The target is an IrrE N-terminal-like domain-containing protein from Rhodococcus.

Target sequence: MNDTARNVLAAARQIEHLVPSPWNRSAFLLELSRHRNRRLDLVAVDTPDFTDFACGLWLEFEDRDEIVYQRGAPDYQVDQTVLHEVGHMLLGHHGSVGPEPALAALFPDIDLTTLTSVMNRSSFDDDQEGDAEMFADLVMSARVSRYRRSSAMDDFMGIS

Starting minibinder: SSFRVFKRFIRFIILFVENNPSLTLTVSVDEDDIVRAIILDADDPDDDVEVVFDLRQMGLDRDDVLDYLRANVDLQ

Here is the predicted structure of the unmutated complex.
């Protein structure tokens, strides 16, 4: 919690300039993809009862990432899902769970050829999930930026 | 709710500062209902951070937020 709080704030600060105003999910993902120099795709699926198991999944491939979500989910839920998984990516979280054998049946429209890892909420411990949730909430609700010391020094210089 | 999220942010920031002796926290609310939490790092000023919450954009009541902040931080 203590050192991870610094990492959450640093991650939010690092990408603050990539967040479009007004918010546009596709624009954000494109800028983030450029920032990380790594392709990042958002994939809607029709898997029955997907949300019973996860709000989203992070599929890690050799040279790209995909975030999977339930088709038809409300925009706010998709945005929370996207930012939650991005939080795990930026915070360097990796679960201990590798690819599961039955994924092809669950996601018939996704090319799994270079898949290396599947990460869902159970892939991460409670602190990691809390940090990713905090990251997503910060990006959605706040603005995190570097503070310039000249404003912090105004007590010395701003006498009058 | 947005207020629950706001309170979680403030608690998160307080715990971060409490657990790091080099950090100090200044929290203010201006006349435009902007909350600024400024975290200064005496050991590394390049890591100073400002977290800004626009209460009007979040749909939060100023008086409720002030009551919470007064109870939990040294409000400037």
């Amino acid at each position: 919690m203590n050192d991870t709080a610094r990492n959450v704030l640093a991650a939010a600060r690092q990408i603050e300039h990539l967040v479009p105003s007004p918010w546009n999910r596709s624009a954000f993902l494109l800028e983030l993809s450029r920032h990380r120099n790594r392709r990042l795709d958002l994939v809607a699926v029709d898997t029955p009862d997907f949300t019973d198991f996860a709000c989203g999944l992070w599929l890690e491939f050799e040279d790209r990432d995909e975030i999977v979500y339930q088709r038809g989910a409300p925009d706010y839920q998709v945005d929370q899902t996207v930012l939650h998984e991005v939080g795990h990516m930026l915070l360097g979280h990796h679960g201990s769970v590798g690819p599961e054998p039955a994924l092809a049946a669950l996601f018939p429209d996704i090319d799994l050829t270079t898949l290396t890892s599947v990460m869902n909420r159970s892939s991460f411990d409670d602190d990691q999930e809390g940090d990713a949730e905090m990251f997503a909430d910060l990006v959605m609700s706040a603005r995190v930026s570097r503070y310039r010391r000249s404003s912090a020094m105004d007590d010395f210089m701003g006498i009058s | 709710s947005s207020f629950r999220v706001f309170k979680r942010f403030i608690r998160f920031i307080i715990l971060f500062v409490e657990n790091n002796p080099s950090l100090t926290l200044t929290v203010s609310v201006d006349e435009d209902d902007i909350v600024r939490a400024i975290i200064l790092d005496a050991d590394d000023p390049d890591d100073d951070v400002e977290v800004v919450f626009d209460l009007r954009q979040m749909g939060l009541d100023r008086d409720d937020v002030l009551d919470y902040l007064r109870a939990n931080v040294d409000l400037q």

Every structure and outcome here reflects how a prediction model saw the interface, and none was measured at the bench.

## Round 1: V52A

V52A, in the binder's third strand, was far inferior by the score to the starting design, our first parent. Val52 had paired backbone to backbone with target Arg143, whereas the mutant could not be placed reliably on the target. Alanine can make the same hydrogen bond, so the loss may reflect its weaker preference for a strand conformation.

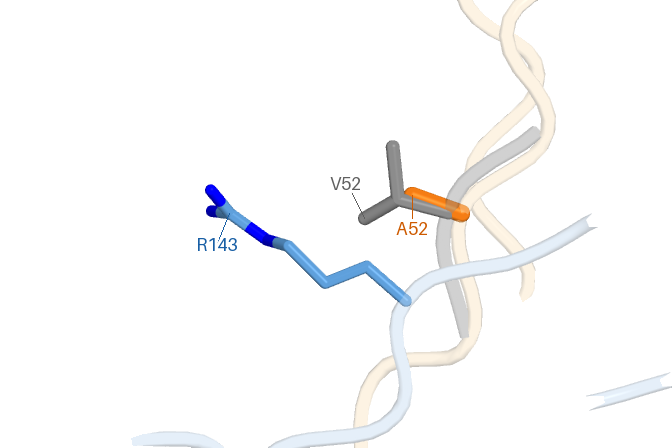
V52A overlaid on the parent's pose beside target Arg143, with the old side chain in gray, the new one in orange and the target in blue. Each close-up shows one of several predicted models, with close polar atoms joined by dashes; a bond that most other predictions lack is treated as absent in the text.

## Round 2: D41A

The mutation D41A, in the second strand, also proved far inferior by the score. Binder Asp41 had formed a salt bridge with target Arg6, which a methyl group cannot replace. That missing charge pair is a plausible cause, although the predicted complex was too uncertain to inspect.

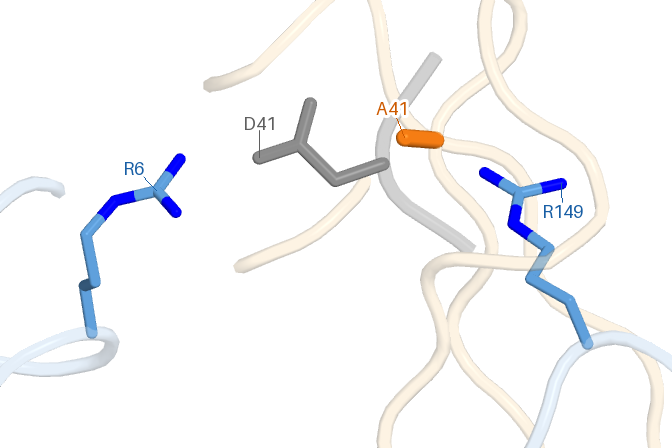
D41A overlaid on the parent's pose, with target Arg6 and Arg149.

## Round 3: V51A

With V51A, in the third strand, the design was far inferior to the parent by the score. Binder Val51 had rested against target Val144, and the alanine variant had no dependable placement. Trimming the branched side chain probably cost both hydrophobic contact and strand propensity.

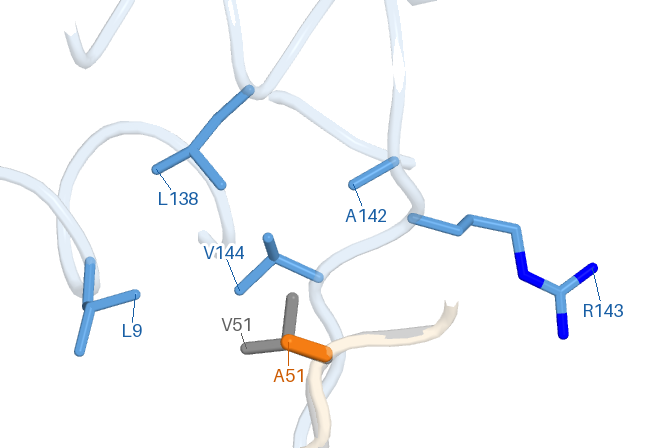
V51A on the parent's pose, among target Leu9, Leu138, Ala142, Arg143 and Val144.

## Round 4: F12I

F12I, in the binder's first helix, came out far inferior by the score. The Phe12 ring had lain across a nonpolar patch formed by target Ala5, Val8, Leu9 and Met134; with isoleucine, the model settled on no convincing arrangement. Isoleucine is hydrophobic too, so the patch seems to need the reach or flat shape of the ring as well.

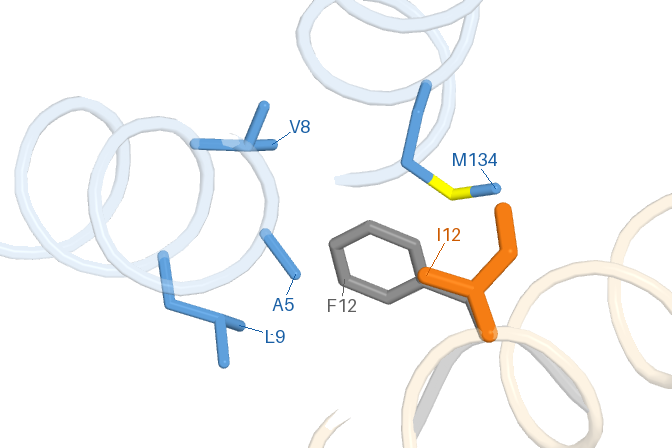
F12I on the parent's pose, facing target Ala5, Val8, Leu9 and Met134.

## Round 5: F12R

At the same position, F12R was likewise far inferior by the score, and gave no trustworthy complex. Arginine has the length that isoleucine lacks, but it would bring a charge to the nonpolar surface around target Val8 and Met134. Burying that charge would presumably be costly.

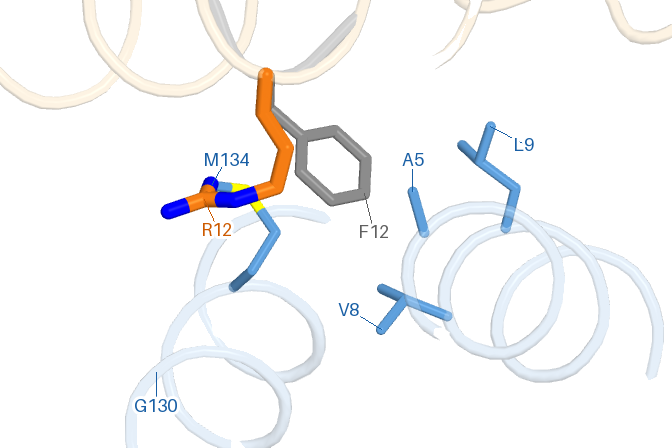
F12R on the parent's pose, near target Ala5, Val8, Leu9, Gly130 and Met134.

## Round 6: D41N

By the score, D41N was inferior to the parent, though less severely than D41A. The second strand lost its salt bridge to target Arg6, and Asn41 only grazed target Arg149. Binder Asp47 picked up a salt bridge with target Arg13, evidently without making up the difference. Since asparagine keeps roughly the shape of aspartate, this points to the charge itself being useful.

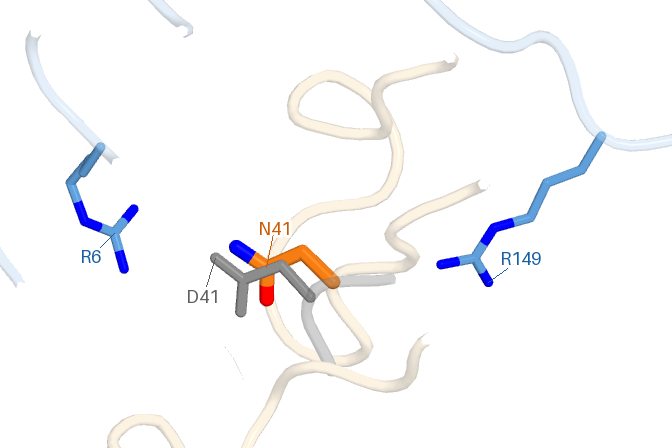
D41N with target Arg6 and Arg149.

## Round 7: F16Y

F16Y, in the first helix, was superior by the score and became the parent. Binder Tyr16 lay against target Ala5, Arg6 and Leu9, just as phenylalanine had, so the contacts do not explain the gain. Perhaps the hydroxyl suits the polar edge near target Arg6 while the ring preserves the packing.

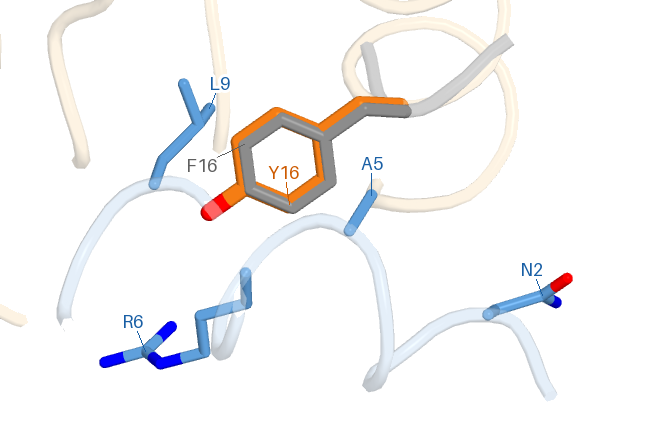
F16Y beside target Asn2, Ala5, Arg6 and Leu9.

## Round 8: D47I

The loop mutation D47I was far inferior by the score to the Tyr16 parent. There, binder Asp47 had made salt bridges with target Arg6 and Arg13, plus a backbone hydrogen bond to the latter. The mutant could not be positioned with any certainty. Isoleucine offers those arginines no countercharge, and its branched side chain may also sit awkwardly in the loop.

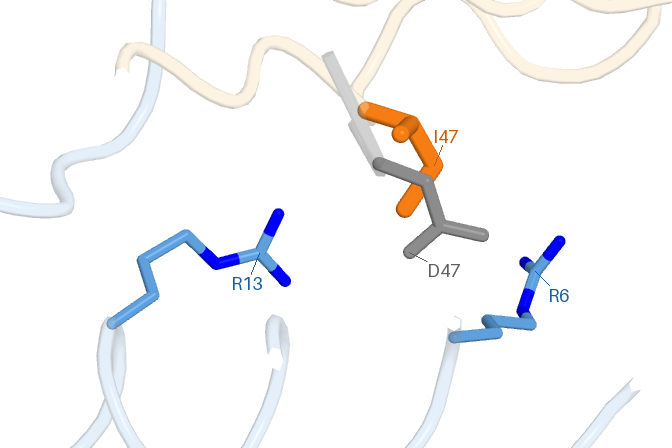
D47I overlaid on the parent's pose, with target Arg6 and Arg13.

## Round 9: D48W

Next along the loop, D48W also left the design far inferior by the score. Binder Asp48 had leaned on target Tyr147, paired with its backbone and formed a salt bridge with target Arg149. No reliable complex emerged with tryptophan, which removes the charge and may be bulky enough to disturb the strand pairing.

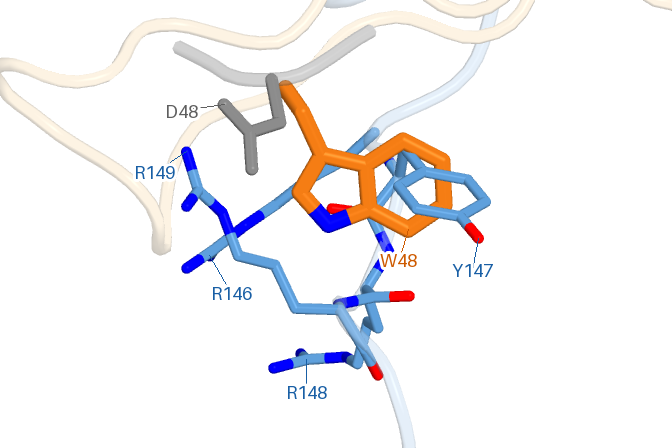
D48W on the parent's pose, alongside target Arg146, Tyr147, Arg148 and Arg149.

## Round 10: L15D

L15D, in the first helix, was superior by the score and was carried forward with F16Y. Neither leucine nor aspartate kept a consistent contact with the target, so there is no direct explanation. Replacing a possibly exposed hydrophobe, or adding negative charge near an arginine-rich site, might have helped.

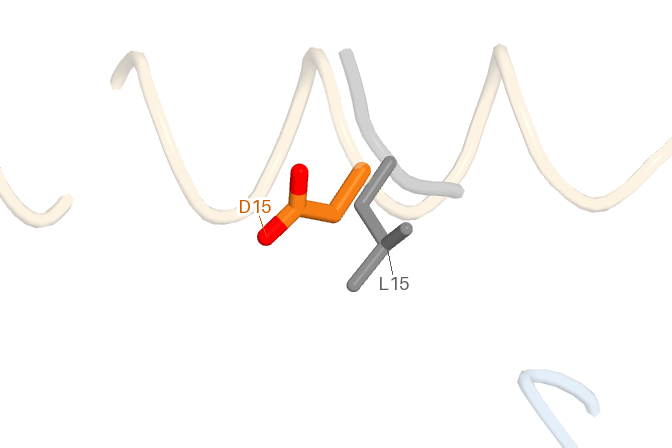
L15D, with no target residue near enough to be drawn.

## Round 11: D46E

Lengthening a loop side chain with D46E left the score about level, and the parent stayed. Binder Asp46 had a salt bridge with target Arg146 and a backbone hydrogen bond to target Arg13, while Glu46 simply lay against Arg146. Those particular polar contacts therefore appear replaceable, at least when the residue stays acidic.

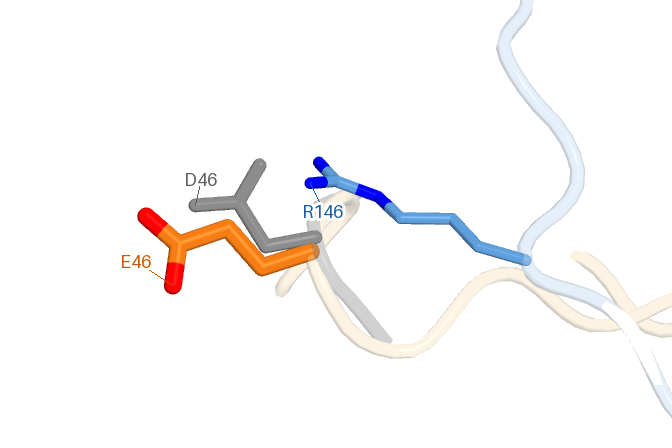
D46E next to target Arg146.

## Round 12: F12R

F12R, now made in the parent carrying Tyr16 and Asp15, was again far inferior by the score. Binder Phe12 had still covered target Ala5, Val8, Leu9 and Met134, and arginine once more left the placement unresolved. The changes elsewhere in the helix apparently did not relieve the need for a nonpolar ring here.

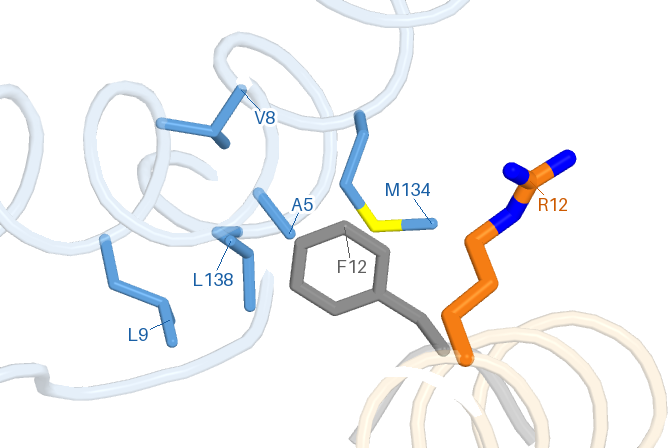
F12R on the parent's pose, among target Ala5, Val8, Leu9, Met134 and Leu138.

## Round 13: F9I

F9I, also in the first helix, gave a design superior by the score, which took over as parent. Binder Phe9 had touched target Met134, Asp137, Leu138 and Ser141, whereas Ile9 kept only Asp137 and Leu138. Meanwhile, binder Val5 came against target Asp137, and binder Arg8 gained a salt bridge with target Glu133. The smaller side chain may have let this end of the helix settle better, although the starting design had made those neighboring contacts even with Phe9.

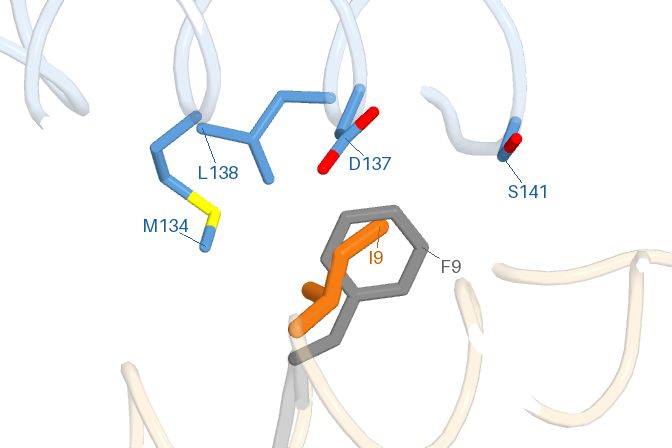
F9I with target Met134, Asp137, Leu138 and Ser141.

## Round 14: N20Q

The loop mutation N20Q was roughly equal to the parent by the score and was not kept. Binder Asn20 had only brushed target Asn2 and Arg6. Gln20 made fuller contact with Asn2, but binder Leu40 lost touch with target Arg149, so the changes may have offset each other.

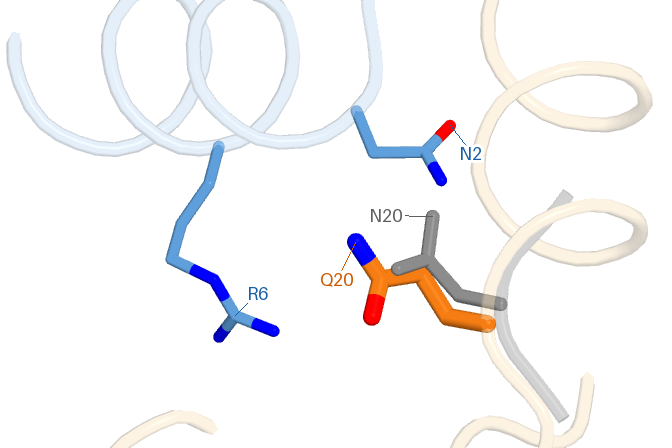
N20Q near target Asn2 and Arg6.

## Round 15: V52W

V52W made essentially no difference by the score, so valine remained in the third strand. Both residues lay against target Arg143 and hydrogen-bonded to its backbone. Read alongside V52A, made in an earlier parent, this suggests that the position needs a reasonably large, strand-compatible side chain but is tolerant of its shape.

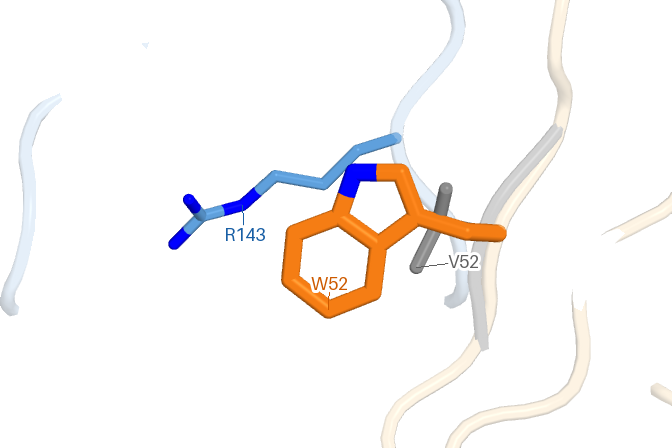
V52W beside target Arg143.

## Round 16: E50V

E50V, in the same strand, was on a par with the parent by the score and was set aside. Val50 preserved the backbone pairing with target Ser145 and the contact with target Tyr147. It also nestled against Ser145, while binder Val49 reached target Arg13. The glutamate's charge seems dispensable, and the extra packing brought no evident benefit.

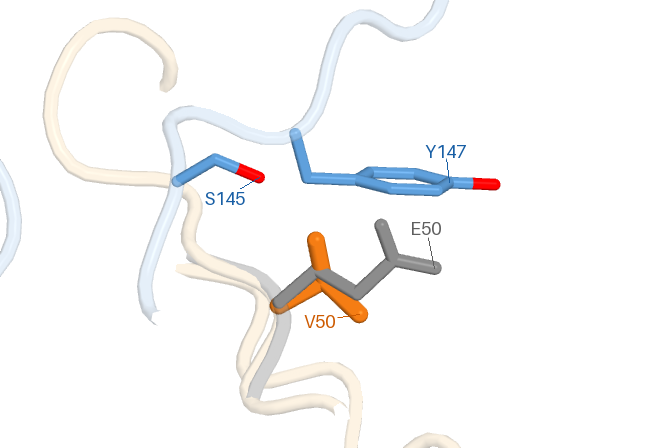
E50V with target Ser145 and Tyr147.

## Round 17: D48E

After the loop mutation D48E, the score was about unchanged and the parent was retained. Binder Glu48 kept the backbone bond to target Tyr147 and the salt bridge with target Arg149, but no longer leaned on the tyrosine. Binder Asp47 gained a salt bridge with target Arg13, and binder Leu40 lost its contact with target Arg149. The contrast with D48W suggests that a modestly sized acid suits this position, whatever its exact length.

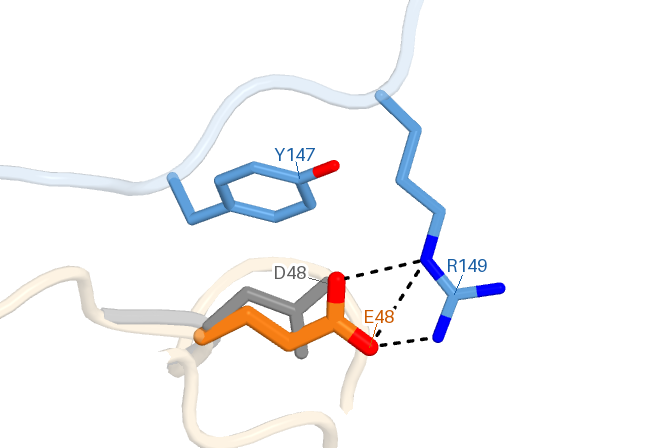
D48E beside target Tyr147 and Arg149.

## Round 18: V49S

V49S, in the third strand, was comparable to the parent by the score and was not adopted. Binder Val49 had made only glancing contact with target Leu9, Val144, Ser145 and Tyr147. Ser49 hydrogen-bonded to target Arg13, which also gained a salt bridge from binder Asp47. These polar gains may have been balanced by serine's lower strand propensity.

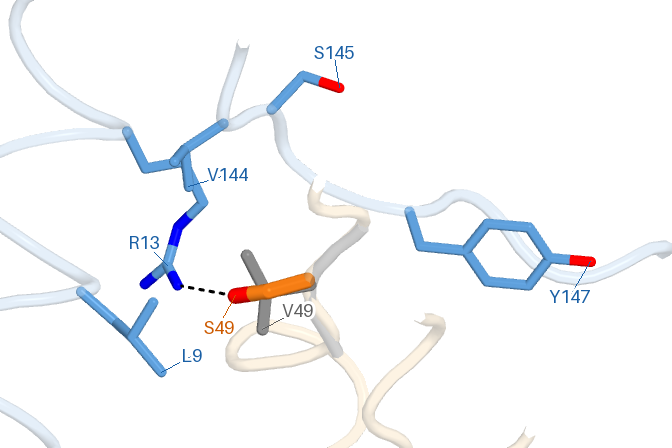
V49S among target Leu9, Arg13, Val144, Ser145 and Tyr147.

## The final design

The best design was the parent from round 13, carrying F16Y, L15D and F9I. It was far superior to the start by the score, and its interface was predicted with confidence.

Final sequence: SSFRVFKRIIRFIIDYVENNPSLTLTVSVDEDDIVRAIILDADDPDDDVEVVFDLRQMGLDRDDVLDYLRANVDLQ

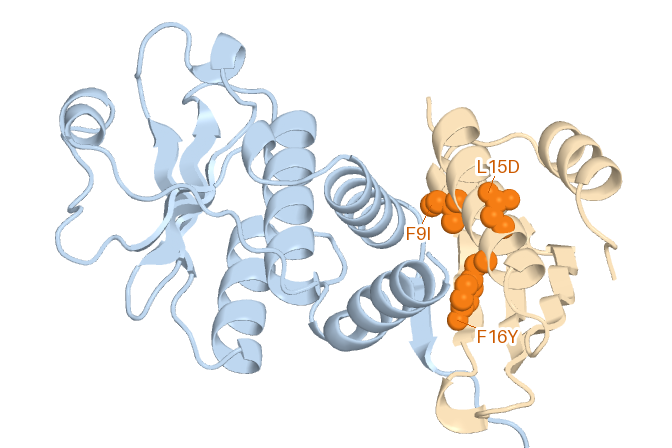
The final complex, with the target in pale blue, the binder in pale orange and side chains that differ from the start as orange spheres.

## What this target wants

The predictions favor a binder helix laid against the target's helices. Binder Phe12 covers target Ala5, Val8, Leu9 and Met134, with tyrosine preferred to phenylalanine at position 16. Position 9 does better with isoleucine against target Asp137 and Leu138, while binder Arg8 pairs with target Glu133 and Asp137. Away from direct contact, aspartate is favored over leucine at binder position 15.

They also favor backbone pairing of binder residues 48, 50 and 52 with target Tyr147, Ser145 and Arg143, supported by binder Val51 against target Val144. Side chains have some latitude here, with glutamate or valine accepted at 50 and valine or tryptophan at 52. The target's arginines call for acids, notably binder Asp41 and Asp47 toward Arg6, and aspartate or glutamate at 48 toward Arg149.

The changes to avoid, by these predictions, are replacing the binder's Phe12 ring with isoleucine or arginine, cutting Val51 or Val52 back to alanine, and removing the charge at 41, 47 or 48. Adding contacts was not enough in itself to improve a design.